Biochemist: The target is a transcriptional regulator from Alphaproteobacteria: MTTACLKAGQTTPIRESSAVDIDSAAAALRAISNVHRFMILCLLAEQEHTVGDLERAVGIRQPSMSQQLARLREDGIVSCTRDGKSMIYALTDSRVRQVILTLSTIYHR

The starting design is a 70-residue minibinder: REVVSSSEFIEFNGNNIEIFYDADGNVLQLNLLTEQGKIGVDIDPEELQNLTEEVLEDFVRRAKAKLAAQ

Modelled complex:
Amino acid sequence: MTTACLKAGQTTPIRESSAVDIDSAAAALRAISNVHRFMILCLLAEQEHTVGDLERAVGIRQPSMSQQLARLREDGIVSCTRDGKSMIYALTDSRVRQVILTLSTIYHR
Amino acid sequence: REVVSSSEFIEFNGNNIEIFYDADGNVLQLNLLTEQGKIGVDIDPEELQNLTEEVLEDFVRRAKAKLAAQ
């Protein structure tokens, strides 16, 4: 395993000099650390969903559901499109998708 | 399908409403957010671009009526 965060010969802080985009990775971890957002992202990793689908599957009510989704959209992790009166959410960050799938494998019951 | 660029949350007369915008700042959709779920209704495009108190009052009334019919 190659440790990309350990780069020899650098005099600048690792945050700026690492081959790893440290800020983006840390932001992704903050986004998925909330249990409700993690559940949302697990569902969206499988397919796109309406807000109503997510409400029923996650078990949180409005306005909290819409606020969580808006947070994820503002972070660039999910997209929202209007289809008639439905607001449809999809996971669009391929890096977050990979993390979610990896965690699902690691913590498999 | 229309891409949502941003949204905001407002409280109007004790009602939680989410307003969705496209990239140009045009309003795409209003949703009333209730403990029973979110409710949208058809709104005249001209009214969507000028959300007066009258428009919001009508929206809430119609959304609550739609919720009650479910």

How does it sit?

Structural biologist: Its N-terminal loop pairs backbone to backbone with the target strand carrying C80 and R82. Binder F9 and L33 lie against the target helix around S66, while binder F20 and Q29 cover target M87. All structures and binding effects here are predictions, and experiments might show otherwise.

Biochemist: Each step is compared with the best design so far, the reference. What do N16F, Q29M and K38Q do?

Structural biologist: The variant is predicted to bind more tightly and becomes the reference. On the binder's third strand, M29 trades a hydrogen bond to target R82 for packing against R82 and K85, still touching M87. Binder Q38 leaves target K85 to rest on V51, its backbone bonding to E55. Binder F16 finds no steady partner. Broader packing may explain the gain, but no substitution is isolated.

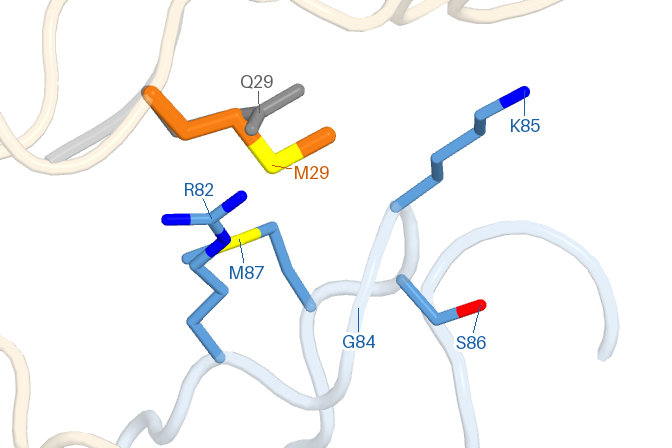
Q29M beside target R82, K85 and M87, with the old side chain gray, the new one orange and target residues blue. Only one of the repeated predictions is pictured each time, with dashes for its possible hydrogen bonds; the description keeps to bonds found in a majority of the models.

Biochemist: What about L28F with Q38G?

Structural biologist: Predicted affinity is much lower, and the binder cannot be placed reliably. In the reference, L28's backbone bonds to target R82 and Q38 covers target V51. Glycine has no side chain to pack and may loosen the fourth strand.

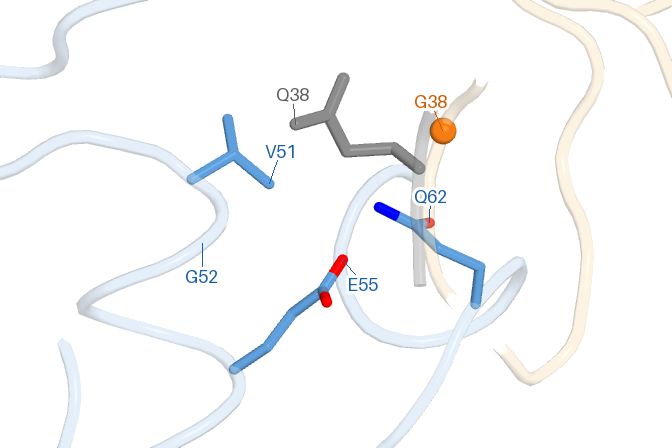
Q38G near target V51 and E55.

Biochemist: And E2Y, V4Q and D42Q?

Structural biologist: This design is predicted to bind far more weakly, with no dependable pose. It removes the acids paired with target R82 and K85, and puts a polar group where valine meets target R73 and C80. Any of these could matter.

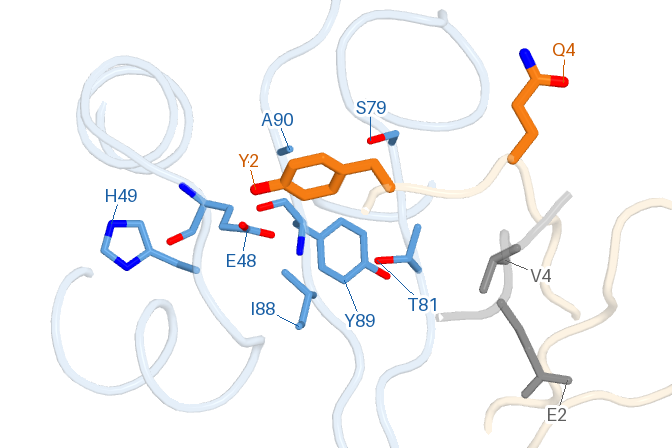
E2Y and V4Q, laid onto the earlier design's pose, near target E48, T81 and I88.

Biochemist: How do T34Q and Q38E fare?

Structural biologist: Predicted affinity is lower. Binder position 34 only grazes target Q62 either way. E38 stays on target V51 but loses the backbone bond to E55, perhaps because two acids make poor neighbours. A new salt bridge from binder E35 to target R61 does not compensate.

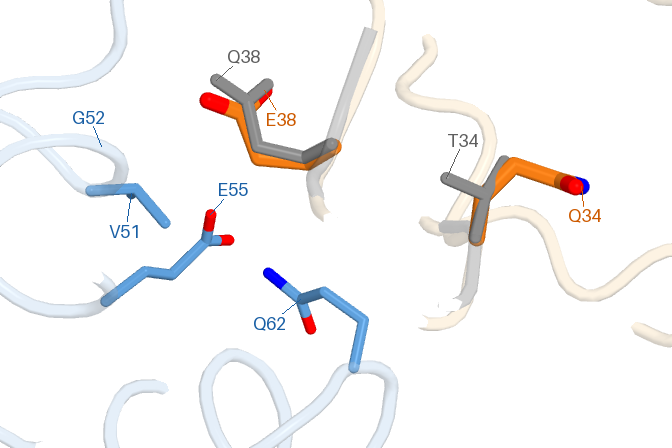
Q38E and T34Q near target V51, E55 and Q62.

Biochemist: What happens with E2W and L28W?

Structural biologist: The pair is predicted to bind much more weakly. Both original residues engage target R82, and tryptophan cannot replace E2's salt bridge. The rings may also crowd the site, though the pose is too uncertain to tell.

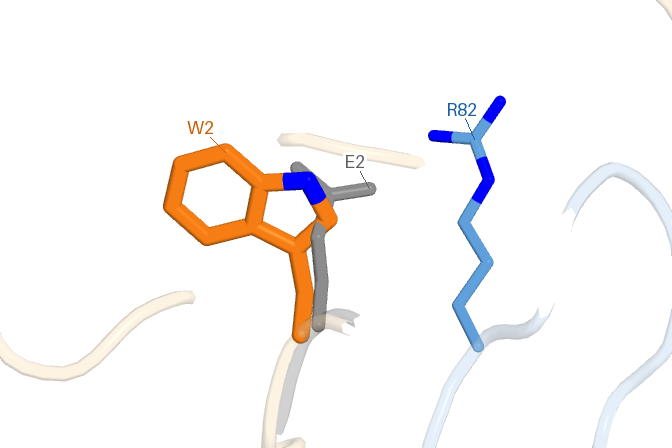
E2W beside target R82.

Biochemist: And M29R, L33A and Q38T?

Structural biologist: Predicted affinity is far lower. Binder R29 brings positive charge close to target R82, and the short A33 loses target P63 and S66, keeping only Q62. Repulsion and lost packing plausibly outweigh T38's added hydrogen bonds to target E55 and Q62.

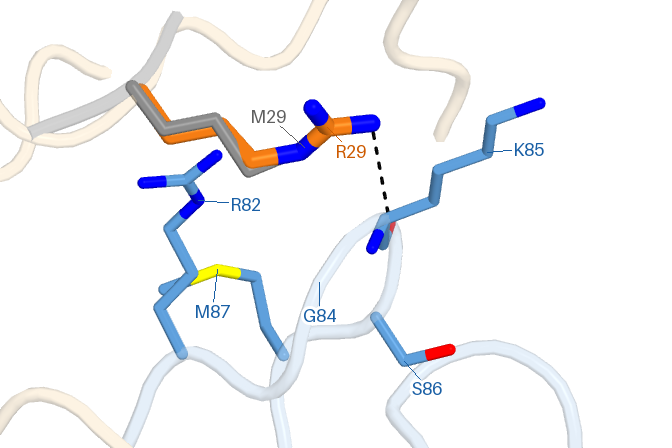
M29R near target R82, K85 and M87.

Biochemist: What comes of S6Q, F9L and E18R?

Structural biologist: The variant is predicted to bind more weakly. F9's ring spans target S66, Q67 and A70, whereas leucine hardly reaches that helix, a likely cost. Binder R18 gains a hydrogen bond to target S66, but binder S7 loses its bond to target R73. Position 6 stays peripheral.

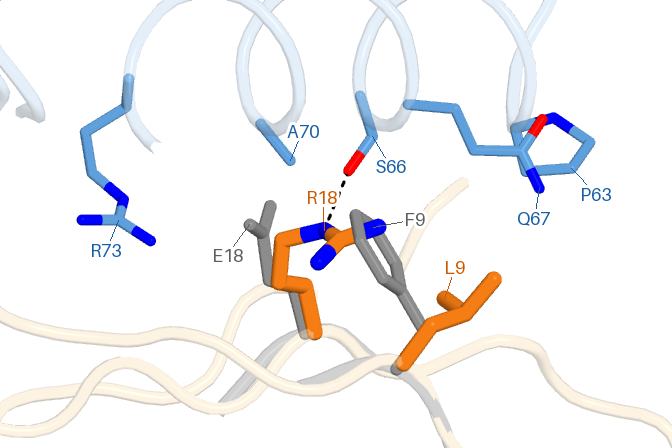
F9L and E18R near target S66, Q67 and A70.

Biochemist: How about R1N with F20I?

Structural biologist: Predicted affinity is much lower. Binder R1 forms salt bridges with target E48 and D83 and lies against T81 and I88; the short, neutral asparagine merely touches D83. On the second strand, I20 keeps target M87 but loses C80. The missing salt bridges are plausible culprits, though the substitutions come together.

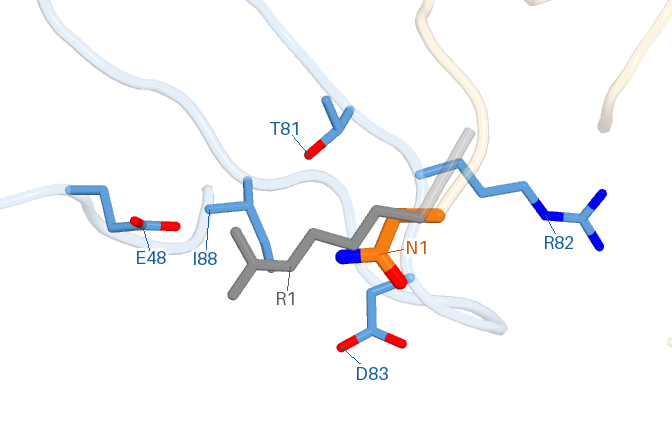
R1N near target E48, T81, D83 and I88.

Biochemist: And E18D, Q38N and K66Q?

Structural biologist: Together they are predicted to bind more weakly. Each adds hydrogen bonding: D18 to target S66, N38 to target E55 and Q62, and Q66 to target K85, replacing a like-charge pairing. Yet binder F9 comes off the target helix, suggesting that these polar gains cannot repay lost aromatic packing.

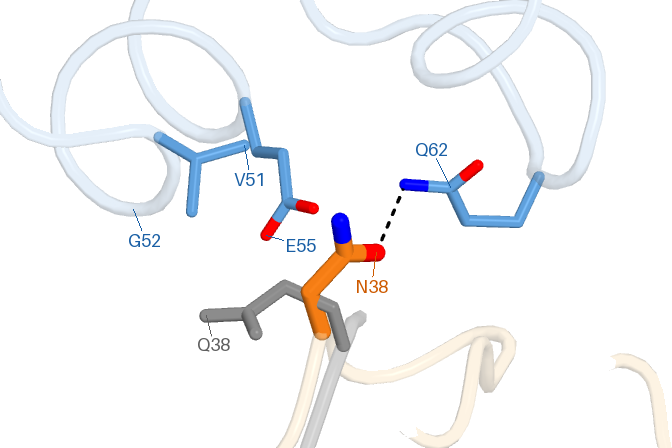
Q38N near target V51, E55 and Q62.

Biochemist: What do E2I and S6I give?

Structural biologist: Lower predicted affinity. I2 keeps the backbone pairing with target R82 but loses the salt bridge and packing. Position 6 still just brushes target R73, so losing the glutamate is the likelier cause.

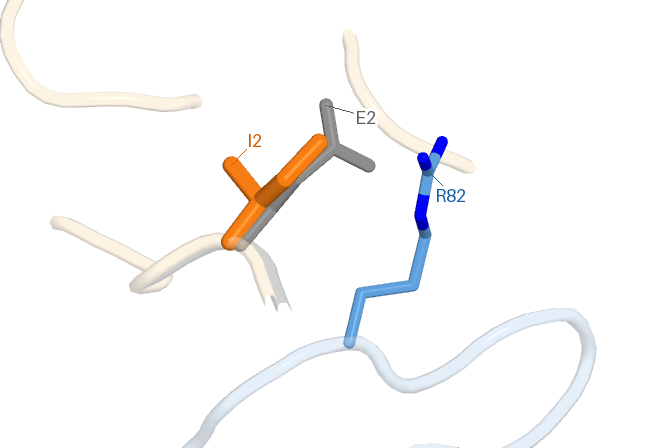
E2I beside target R82.

Biochemist: What about N31A with G40M?

Structural biologist: Predicted affinity is higher, and both substitutions carry into the new reference. Where the loop glycine scarcely reaches target K85, M40 lies against K85 and M87. A31 gives up a marginal touch on target M87, while binder F20 loses target C80 and binder M29 loses target K85. Methionine's flexible, nonpolar chain may cover this patch better, though A31 could contribute.

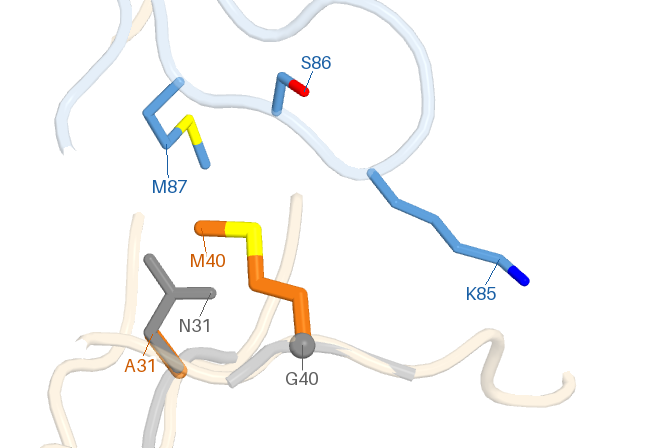
G40M and N31A near target K85, S86 and M87.

Biochemist: And S5D with I43T?

Structural biologist: Predicted affinity is essentially unchanged, so the reference stays. Position 5 only skims target R73, and position 43 has no steady contact before or after. Binder M40 slips off target K85 without evident cost.

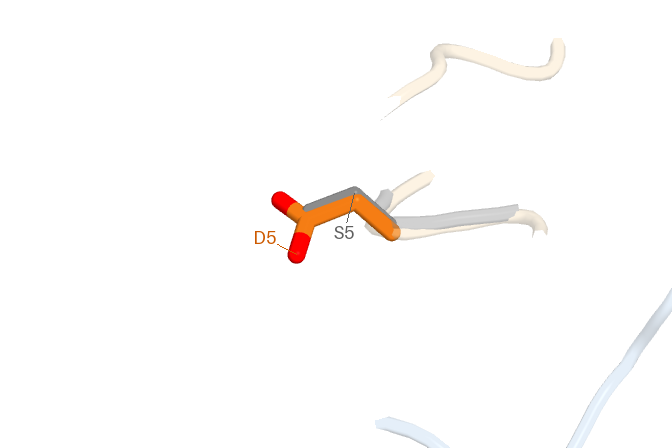
S5D, with no target residue close enough to be drawn.

Biochemist: How do M29F, Q38N and M40Y fare?

Structural biologist: The design is predicted to bind far more weakly, and its placement is unreliable. Rigid rings may fit around target M87 less readily than the two methionines, and N38 shortens the side chain resting on target V51.

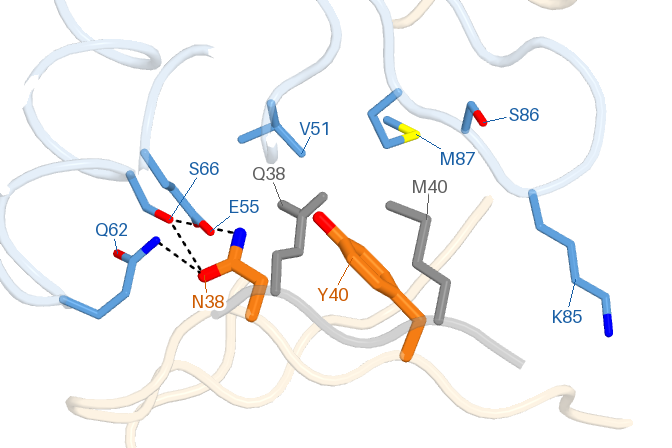
Q38N and M40Y near target V51, E55, K85 and M87.

Biochemist: What about R1K, L33M and Q38E?

Structural biologist: Predicted affinity is lower. K1 keeps the salt bridge to target D83 but loses E48, T81 and I88, so charge alone seems not to replace arginine. M33 preserves leucine's contacts. E38 keeps its backbone bond and gains a hydrogen bond to target S66, but puts negative charge near target E55.

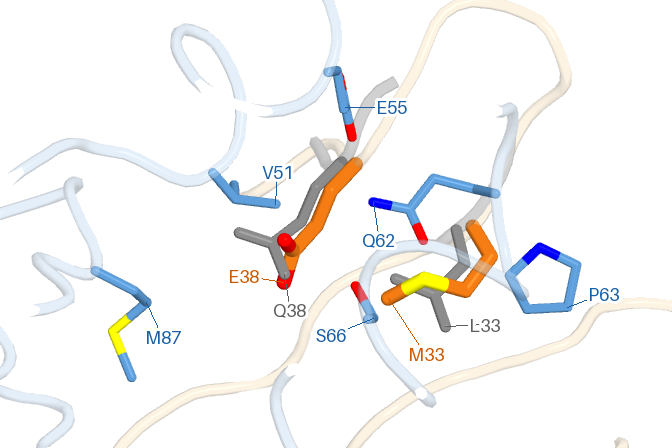
Q38E and L33M near target E55, Q62, P63 and S66.

Biochemist: And F9W with E35Y?

Structural biologist: This variant is predicted to bind more weakly. W9 retains the helix packing and adds a hydrogen bond to target S66, while Y35 settles against target R61. However, binder L33 loses target S66 and binder M40 loses target K85. The larger rings may disturb the fit, but the contacts give no clear explanation.

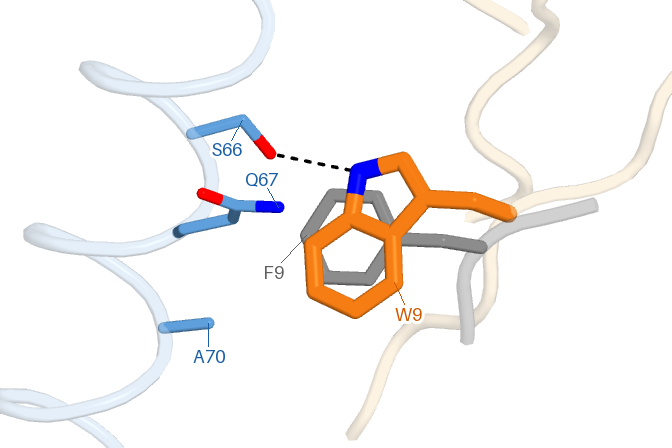
F9W near target S66, Q67 and A70.

Biochemist: What do S5D, E35D and I43T do?

Structural biologist: Predicted affinity is about the same, and the reference stands. Positions 5 and 43 behave as before, and D35, like glutamate, stays at the fringe near target R61. Shortening this loop acid appears neutral.

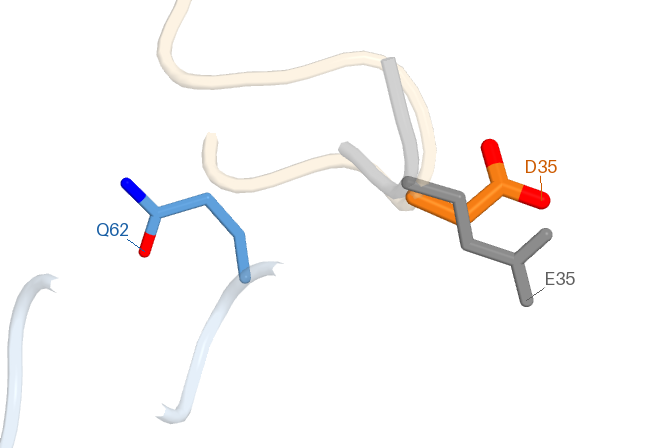
E35D near target Q62.

Biochemist: Which design comes out best overall?

Structural biologist: The one carrying N16F, Q29M, N31A, K38Q and G40M, which is predicted to bind much more tightly than the start: REVVSSSEFIEFNGNFIEIFYDADGNVLMLALLTEQGQIMVDIDPEELQNLTEEVLEDFVRRAKAKLAAQ

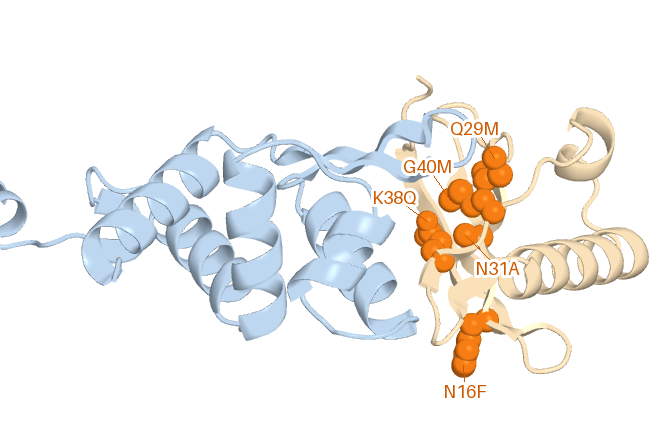
The final complex, with the target pale blue, the binder pale orange and side chains that differ from the start as orange spheres.

Biochemist: So what does this target want from a binder?

Structural biologist: Along the target's strands, the predictions favor backbone pairing through binder positions 2 and 4, supported by complementary charges: arginine at 1 for target E48 and D83, and acids at 2 and 42 for target R82 and K85. Around target M87, they favor flexible methionines at binder positions 29 and 40, alongside F20.

Against the target's helices, they favor phenylalanine at 9, a leucine-sized nonpolar side chain at 33, and neutral glutamine at 38. Binder F16 also rests on target P63 in the final model, while positions 5 and 43 tolerate the substitutions tried.

They disfavor positive charge at 29, an acid at 38, bulky rings at 2, 28, 29 or 40, and hydrogen bonds gained at the expense of packing. Because the substitutions come in groups, these preferences for individual positions remain inferences.